Fitting a nanobody to a charged, glycine-rich site on a Rieske protein

The site on this bacterial Rieske 2Fe-2S domain-containing protein posed an awkward chemical problem. Its strands were rich in glycine and alanine, which offer little side chain to grip, and its loops carried charges of both signs, which are costly to take out of water without a partner.

Target sequence: MAGPAQTRRRFLQTLTLSVAGLVGCWRYLTPTRATVPREVSLPATEVPQGGALVLPEHGLVVTRGRDGGLRALDLTCTHLGCRVTATENGFTCPCHGSRFAPDGAVLTGPATRALHELVCLEVGDRITVRLPEAT

Starting nanobody: QVKLEESGGGLVQAGGSLRLSCAASGSTLNGLPTGWFRQAPGKEREFVADINWVFRKTYYADSVKGRFTIYRDNYKNTVYLQMNSLKPEDTAVYYCNAHGLVSNKDYWGQGTQVTVSS

Co-folded model of the target and the binder:
């Protein structure tokens, strides 16, 4: 009869599964230190000529001029960091009333600097925007 | 809502000049893409000139380059089209256009007639 050996086998199996679970948990909970630039990709048709696409989860907007020129802007107000809101003629900060043109230039203070422009490329039928570094 | 009102059209001899005006109300033109289109009888509406807000550049149809100039006066909330060296083929109804960024919607004026006699 293998009673003692079967008990030891079940103990070792339980221990092995517990250790694997802890290792899996550690791997899930430990962030990688990789510094790969974060990007978001979207179909080029999402931003037609003269239009804009707000990406609220990333706090950015992608605009396309009527000439097809593409631009991505960080929607962080350059005055005190509130999220600006897209409007028909640009962007408005709800906190202190700064206004910005569709290209991000300041139209009305108190902000004095343009919205931060993000790297934005159109390749084929896709648009890729490089996200700002996490703070 | 943006409302656009064109003026300055009329009858002119070939080689003459006109200046079209487009006054806006309901919103400032500052930051709003604006331009001019025209439509001759029996033809589709065609692009004439545009102020591109993304790069702050002006654009012209090939048929009008060097003869027409678009510019904007933010104080008067008005966009202008200076038309020089007019030709009979410039005869059309000229429409002012503004383009909403978020809605991606065009706003049009009623149009102003330009007639160039030979």
């Amino acid at each position: 009869m293998a009673g003692p050996a079967q008990t030891r086998r079940r103990f070792l199996q339980t221990l092995t599964l517990s250790v694997a679970g802890l290792v899996g948990c550690w791997r899930y909970l430990t962030p990688t230190r990789a510094t790969v630039p974060r990007e978001v990709s979207l179909p080029a048709t999402e931003v037609p000529q003269g239009g804009a696409l707000v990406l609220p989860e990333h706090g950015l907007v992608v605009t396309r001029g009527r000439d097809g020129g593409l631009r991505a802007l960080d929607l962080t107000c350059t005055h005190l960091g509130c999220r600006v809101t897209a409007t028909e003629n640009g962007f408005t900060c709800p906190c202190h009333g700064s206004r910005f043109a569709p290209d991000g230039a300041v139209l009305t203070g108190p902000a004095t600097r343009a919205l931060h422009e993000l790297v934005c490329l159109e390749v084929g039928d896709r648009i890729t925007v490089r996200l700002p570094e996490a703070t | 809502q943006v409302k656009l009102e064109e003026s300055g059209g009329g009858l002119v001899q070939a080689g003459g000049s006109l200046r079209l005006s487009c006054a806006a109300s309901g919103s400032t033109l500052n930051g709003l893409p604006t331009g001019w289109f025209r439509q001759a009888p029996g033809k589709e509406r065609e692009f004439v000139a545009d102020i591109n807000w993304v790069f702050r550049k002006t654009y012209y149809a090939d048929s009008v380059k060097g003869r027409f100039t678009i510019y904007r006066d933010n104080y008067k909330n008005t966009v202008y089209l200076q038309m020089n060296s007019l030709k009979p083929e410039d005869t059309a109804v000229y429409y002012c256009n503004a383009h909403g960024l978020v809605s991606n919607k065009d706003y049009w004026g009623q149009g102003t007639q330009v007639t160039v006699s030979s």

Every complex described here was modeled, and every binding outcome was predicted from those models rather than measured. Numbering is sequential along each chain, with no antibody scheme. All mutations were in the nanobody, and each mutant was compared with its parent, the best design up to that point.

The first mutant, Leu32Val, shortened a CDR1 side chain that rested against target Asn89. Predicted affinity fell sharply, and no reliable complex emerged. Valine reaches less far than leucine and branches closer to the backbone, so it may have seated the loop poorly among the neighbors it had in this sequence.

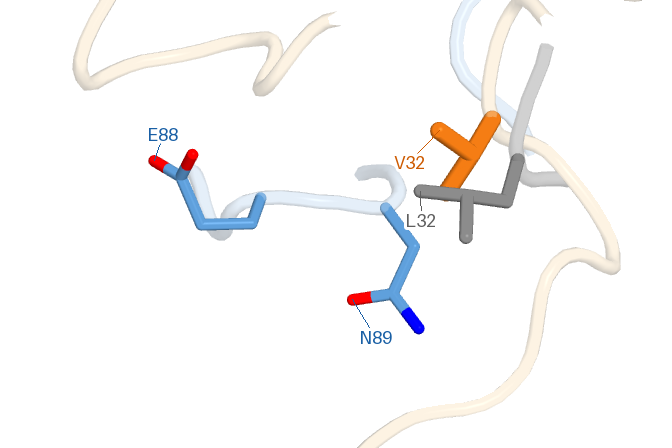
Leu32Val beside target Glu88 and Asn89, with the old side chain in gray, the new one in orange and target residues in blue. Dashes in these pictures mark polar contacts in a single prediction; only those that persist from model to model count as bonds in the text.

Next came Thr28Ser, Trp53Glu, His99Ile and Asn104Gly together. In the parent, Thr28 made a backbone hydrogen bond to target Asn89, Trp53 lay on target Pro102, and Asn104 touched target Gly51. His99 contacted target Gly50 and Arg66 and hydrogen-bonded to the glycine's backbone. The result was a large predicted loss, with no dependable binding geometry. Replacing an aromatic ring on proline with a carboxylate was a plausible cause, though the four effects could not be separated.

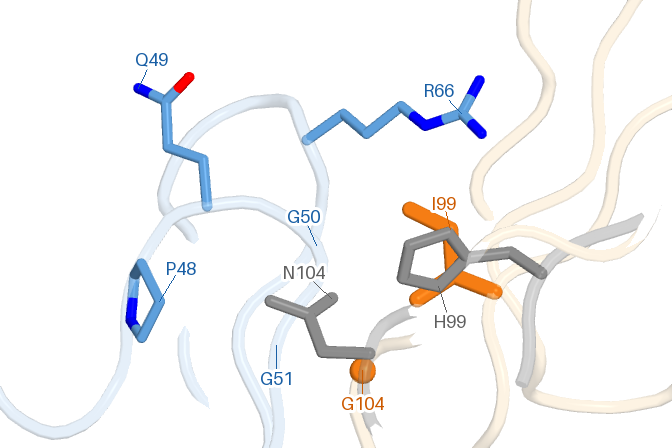
His99Ile and Asn104Gly near target Gly50, Gly51 and Arg66.

Phe55Leu removed a CDR2 ring that sat against target Gly69. Predicted affinity stayed about level, and the parent was kept. The leucine leaned on target Asp67 instead, suggesting that a smaller hydrophobic group could serve about as well here.

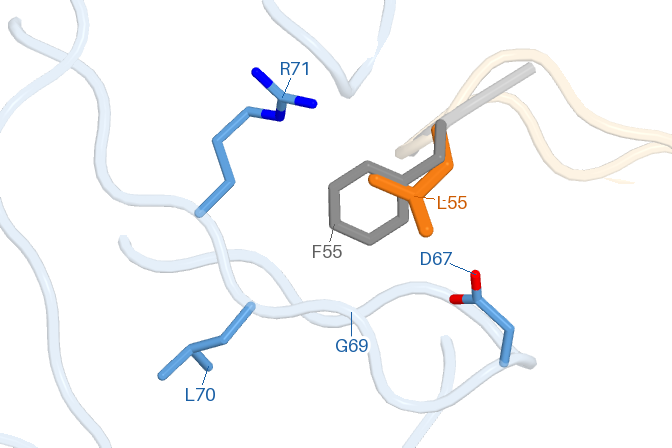
Phe55Leu among target Asp67, Gly69, Leu70 and Arg71.

A CDR3 mutant combined Leu101Tyr, Ser103Pro, Asn104Asp and Asp106Glu. Leu101 had nestled among target Ala52, Glu88, Phe91 and Pro102, pairing its backbone with that of Glu88. Ser103 hydrogen-bonded to the same glutamate, Asn104 met target Gly51, and Asp106 grazed target Arg66. The set was predicted to weaken binding greatly, and the nanobody could not be placed with confidence. Proline lacks both the backbone NH and the hydroxyl of serine, which made it a suspect, but the bulkier tyrosine or the added negative charge could also have contributed.

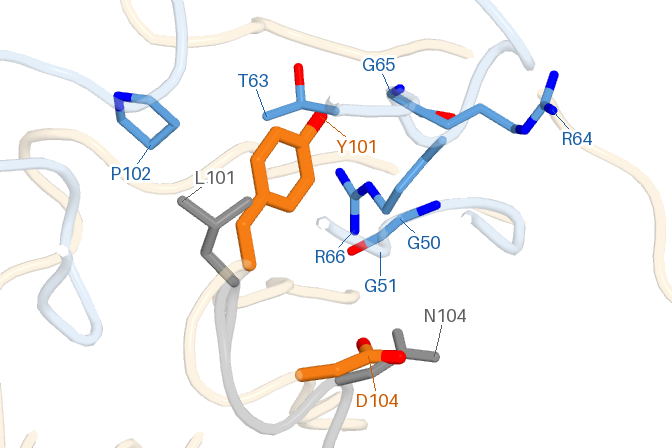
Leu101Tyr and Asn104Asp with target Gly50, Gly51, Thr63 to Arg66, and Pro102.

Asn30Asp, Trp53Ile, Gly100Leu and Leu101His spanned all three CDRs. Asn30 had contacted target Leu107, Trp53 covered target Pro102, Gly100 brushed target Gly50 and Glu88, and Leu101 occupied the patch around target Phe91. A steep predicted loss followed, without a credible complex. Histidine may have been too polar for that patch, or leucine too large for the glycine's place, but neither was tested alone.

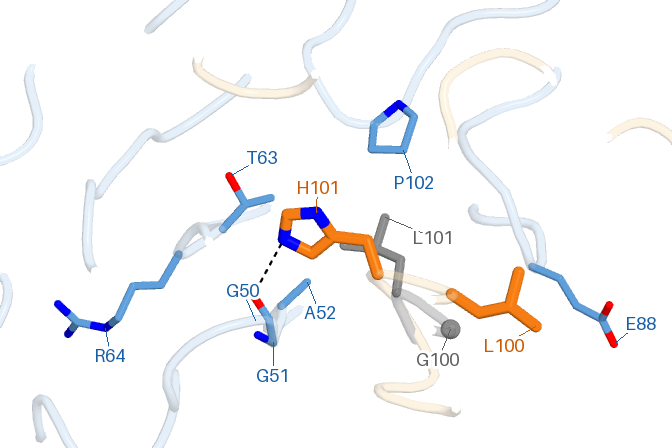
Leu101His and Gly100Leu near target Gly50, Ala52, Glu88 and Pro102.

His99Ile was then made by itself, removing the CDR3 imidazole that bonded to the backbone of target Gly50 and touched target Arg66. Predicted binding was essentially unchanged, so the starting design remained the parent. Isoleucine still lay against both residues. Elsewhere, Asn104 gained a hydrogen bond to the backbone of target Ala52, Leu101 traded target Ala52 and Pro102 for Gly90, and Trp53 left target Pro102. These shifts apparently balanced out, and the histidine's hydrogen bond looked dispensable.

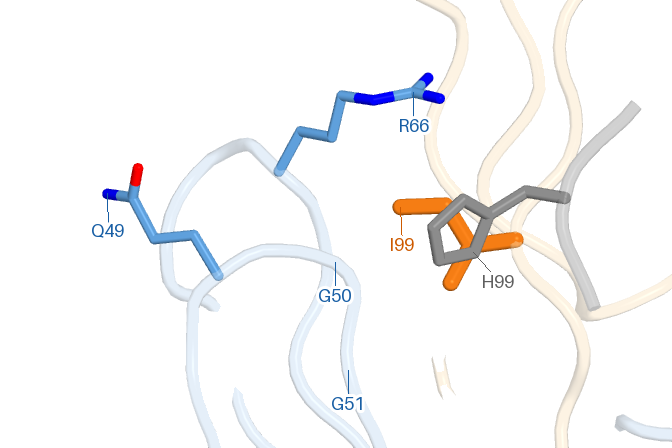
His99Ile beside target Gln49, Gly50, Gly51 and Arg66.

Ser103Arg changed a residue that hydrogen-bonded to target Glu88 through both backbone and side chain. It was predicted to diminish binding severely, and no trustworthy arrangement was found. Although arginine complements glutamate in charge, it probably could not reproduce the close geometry of a short hydroxyl next to the backbone.

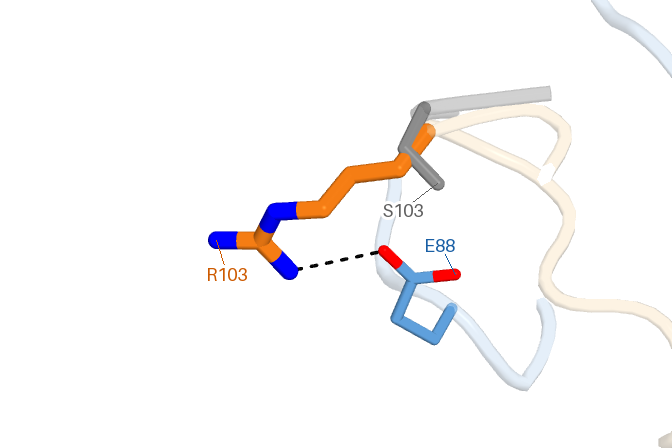
Ser103Arg next to target Glu88.

Another mutant joined Leu29Ile, Leu32Val, Phe55Leu and His99Ile. Leu29 had no lasting target contact, while Leu32 met target Asn89, Phe55 met target Gly69, and His99 met target Gly50 and Arg66. Predicted affinity rose, and this became the parent with all four mutations carried forward.

Val32 now reached target Pro102 as well as Asn89, and Leu55 stayed on target Gly69. Ile29 only skimmed target Glu88, and Ile99 lightly brushed target Gly50, Gly51 and Glu88. New contacts joined nanobody Val54, Asn74 and Tyr75 to target Thr63, Ala101 and Leu107, respectively. Taken singly, Leu32Val had been a large predicted loss and Phe55Leu and His99Ile had been neutral, so the effects seemed to depend on one another, perhaps through the way the loops fitted together.

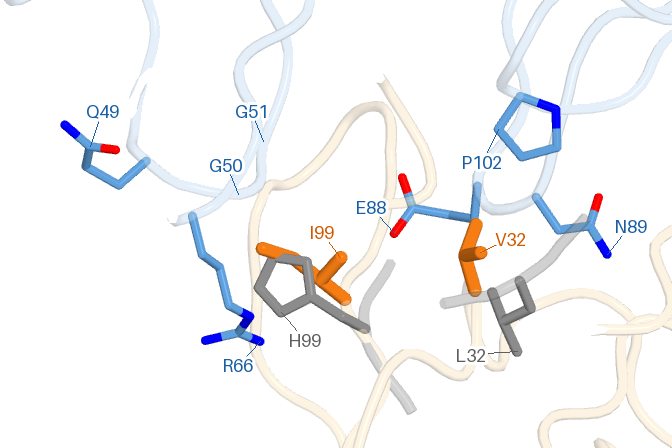
His99Ile and Leu32Val with target Gly50, Gly51, Arg66, Glu88, Asn89 and Pro102.

Gly100Arg put a long cationic side chain where glycine had made only glancing contact with target Glu88. The predicted loss was large, leaving the bound orientation uncertain. The loop may have needed glycine's small size or backbone freedom more than it could use an opposite charge.

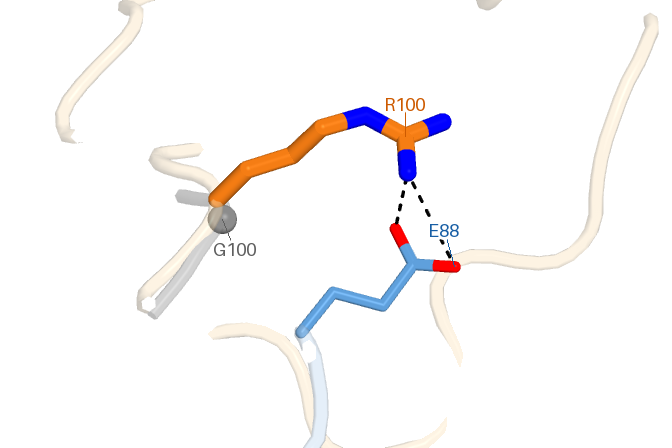
Gly100Arg beside target Glu88.

Ile99His restored the original residue where isoleucine lightly touched target Gly50, Gly51 and Glu88. Predicted affinity dropped steeply, and no convincing complex formed. The two residues had been interchangeable in the starting design, so the preference depended on the other mutations. Both sequences that paired Val32 with His99 fared badly, suggesting that Val32 needed Ile99, although the faint target contacts did not explain why.

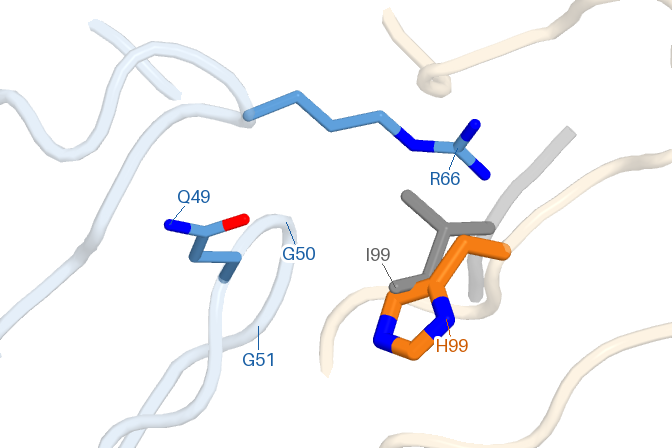
Ile99His near target Gln49, Gly50, Gly51 and Arg66.

Val32Ala, Leu55Phe, Lys57Gly and Ser103Gly were made together. Val32 had rested on target Asn89 and Pro102 and Leu55 on target Gly69, while Lys57 grazed target Asp67 and Ser103 bonded to target Glu88. This mutant was predicted to weaken binding drastically and had no well-defined placement. Losing the serine hydroxyl and loosening two loops with glycines were both reasonable explanations.

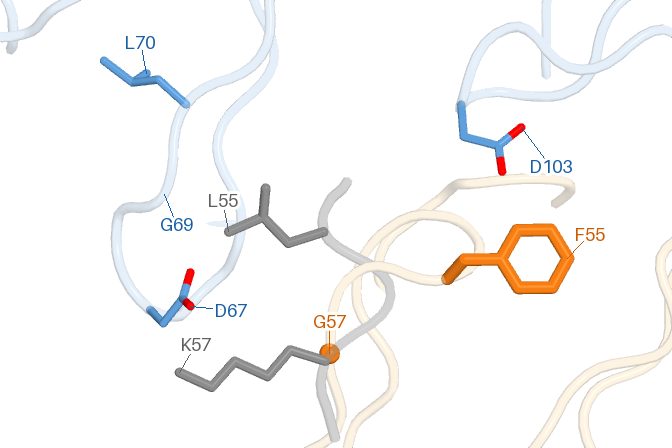
Leu55Phe and Lys57Gly, laid onto the parent's pose, with target Asp67, Gly69, Leu70 and Asp103.

Asp50Thr replaced the CDR2 carboxylate that lay against target Arg66 and formed a salt bridge with it. A major predicted loss resulted, with no reliable structure to inspect. Threonine is similar in size but neutral, which pointed to the missing charge.

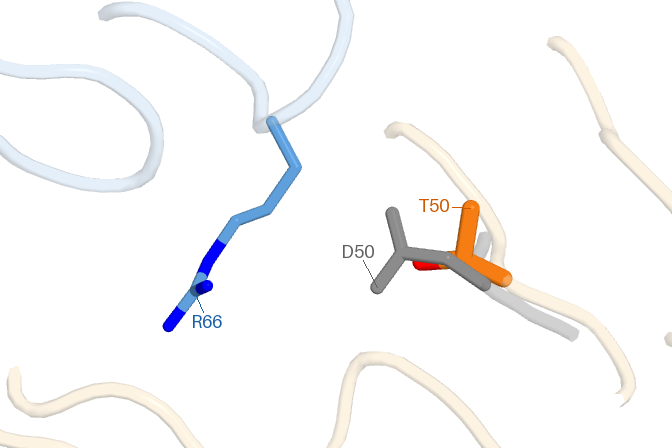
Asp50Thr facing target Arg66.

Asp50Trp exchanged the same salt-bridging partner of target Arg66 for an indole. Predicted affinity again fell a long way, and the binding mode was unresolved. Tryptophan can stack on arginine, but the losses with both a small and a large neutral residue suggested that the ion pair itself mattered.

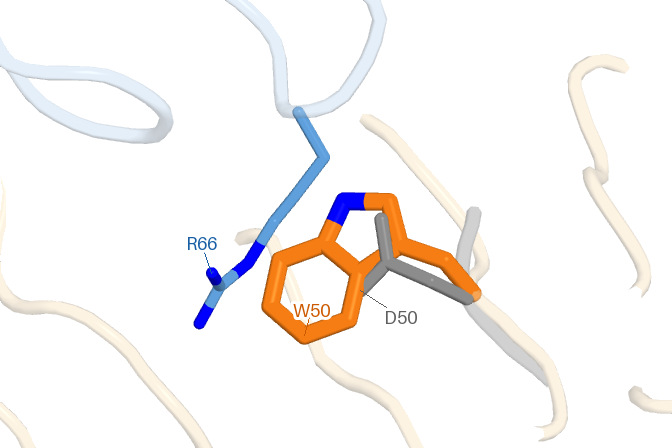
Asp50Trp facing target Arg66.

Ser103Asn swapped the hydroxyl bonded to target Glu88 for an amide. It was predicted to diminish binding heavily and yielded no dependable complex. Asparagine, like arginine, can donate hydrogen bonds, so this position probably required serine's particular size and reach.

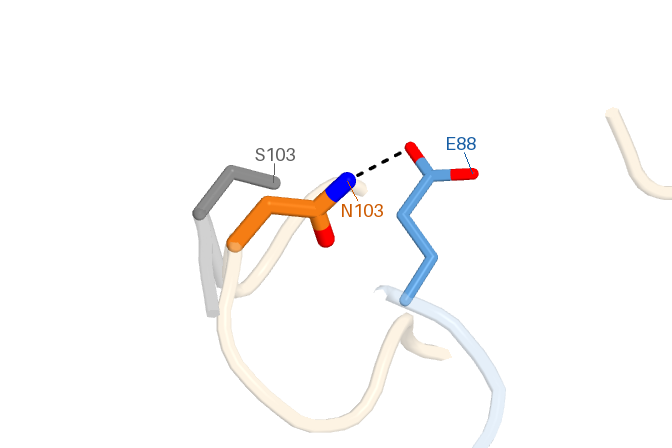
Ser103Asn next to target Glu88.

Pro33Ser altered a CDR1 residue that had no persistent contact with the target. It was predicted to boost binding greatly, and the mutant became the parent. Ser33 made no persistent contact either, but other residues shifted. Val32 moved from target Asn89 and Pro102 to Gly51, Asn30 and Val54 both gained contact with target Pro102, and Trp53 lost contact with target Thr63. The benefit was presumably indirect: removing the proline ring frees the backbone and restores an NH, which may have let CDR1 settle more favorably.

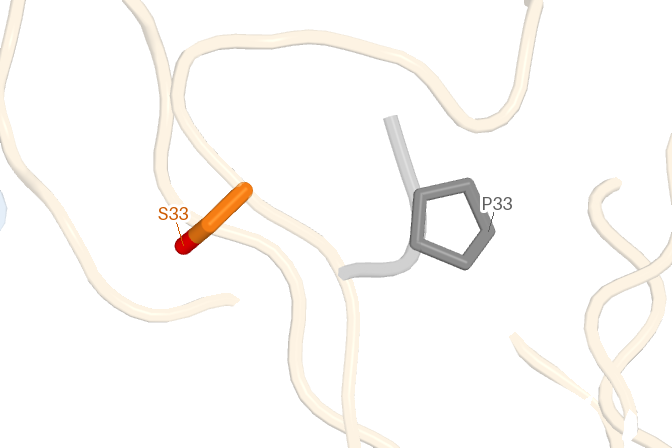
Pro33Ser, with the previous nanobody laid onto the new pose.

Asn30Asp, Tyr59Lys, Gly100Lys and Leu101Ile followed. Asn30 had touched target Pro102, and Tyr59 lay along target Gly65, Arg66 and Asp67, hydrogen-bonding to the aspartate. Gly100 skimmed target Glu88, while Leu101 paired with that residue's backbone and pressed against target Glu88, Gly90 and Phe91. The outcome was a large predicted loss.

Asp30 kept target Pro102, Lys100 leaned on target Glu88, and Ile101 retained the leucine's interactions while adding target Asn89 and Pro102. Nanobody Phe37 and Ile99 picked up target Arg66 and Gly50, respectively. However, Lys59 touched only target Asp67, without the hydrogen bond, and nanobody Val102 and Tyr107 lost their hydrogen bonds to target Glu88. The added packing apparently did not make up for those bonds and the tyrosine's broad face, though no single mutation could be blamed.

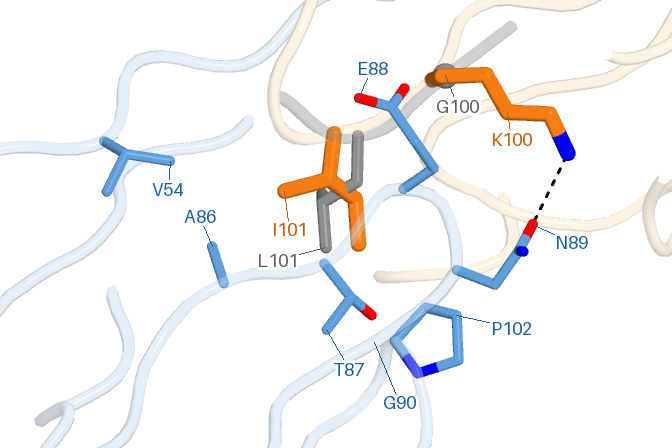
Leu101Ile and Gly100Lys with target Val54, Ala86 to Gly90, and Pro102.

Val32Leu, Trp53Gln, Asn104Gly and Asp106Asn made up another mutant. Val32 had sat on target Gly51, Trp53 on target Pro102, and Asn104 bonded to the backbone of target Ala52, while Asp106 had no regular target partner. Predicted affinity fell markedly, and the modeled placement was unreliable. The missing indole, the lost hydrogen bond or crowding at position 32 could each have played a part.

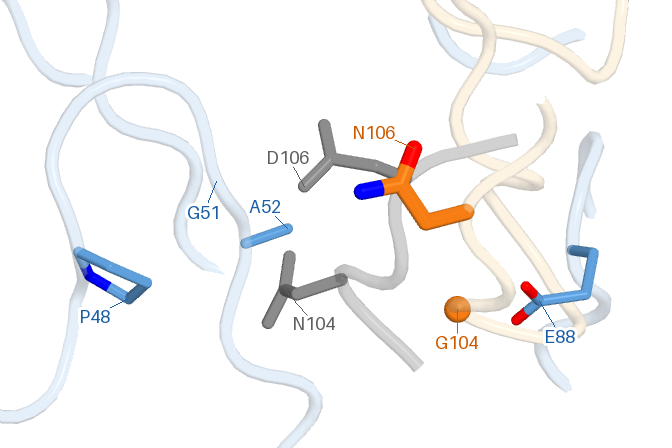
Asn104Gly and Asp106Asn, laid onto the parent's pose, with target Pro48, Gly51, Ala52 and Glu88.

The best design overall carried Leu29Ile, Leu32Val, Pro33Ser, Phe55Leu and His99Ile. It showed a large predicted gain over the start and had a confidently modeled interface.

Final nanobody: QVKLEESGGGLVQAGGSLRLSCAASGSTINGVSTGWFRQAPGKEREFVADINWVLRKTYYADSVKGRFTIYRDNYKNTVYLQMNSLKPEDTAVYYCNAIGLVSNKDYWGQGTQVTVSS

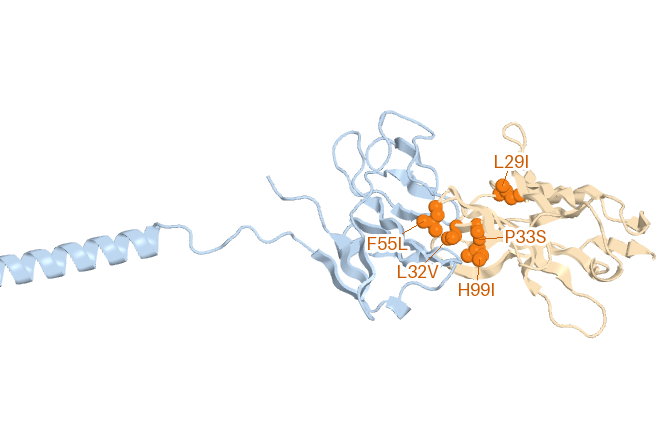
The whole final complex, with the target in pale blue, the nanobody in pale orange and the side chains that differ from the start as orange spheres.

The predictions favored a binder that held target Glu88 with well-placed neutral hydrogen bonds, from the backbones of Leu101, Val102 and Ser103 and the side chains of Ser103 and Tyr107. They favored a carboxylate at binder position 50 for target Arg66. The best model also paired Arg56 with target Asp103, despite the like charge of target Arg71 nearby, and Lys57 with target Asp67. Its packing came from Tyr59 along target Gly65 to Asp67, Trp53 and Val54 on target Pro102, and Leu101 by target Gly90 and Phe91, although none of these was mutated alone.

Within the nanobody's loops, the predictions favored Val32 together with Ile99, serine over proline at 33, and glycine at 100. They disfavored neutralizing Asp50, enlarging Ser103, and placing a long cationic side chain beside target Glu88 simply because the charges were opposite.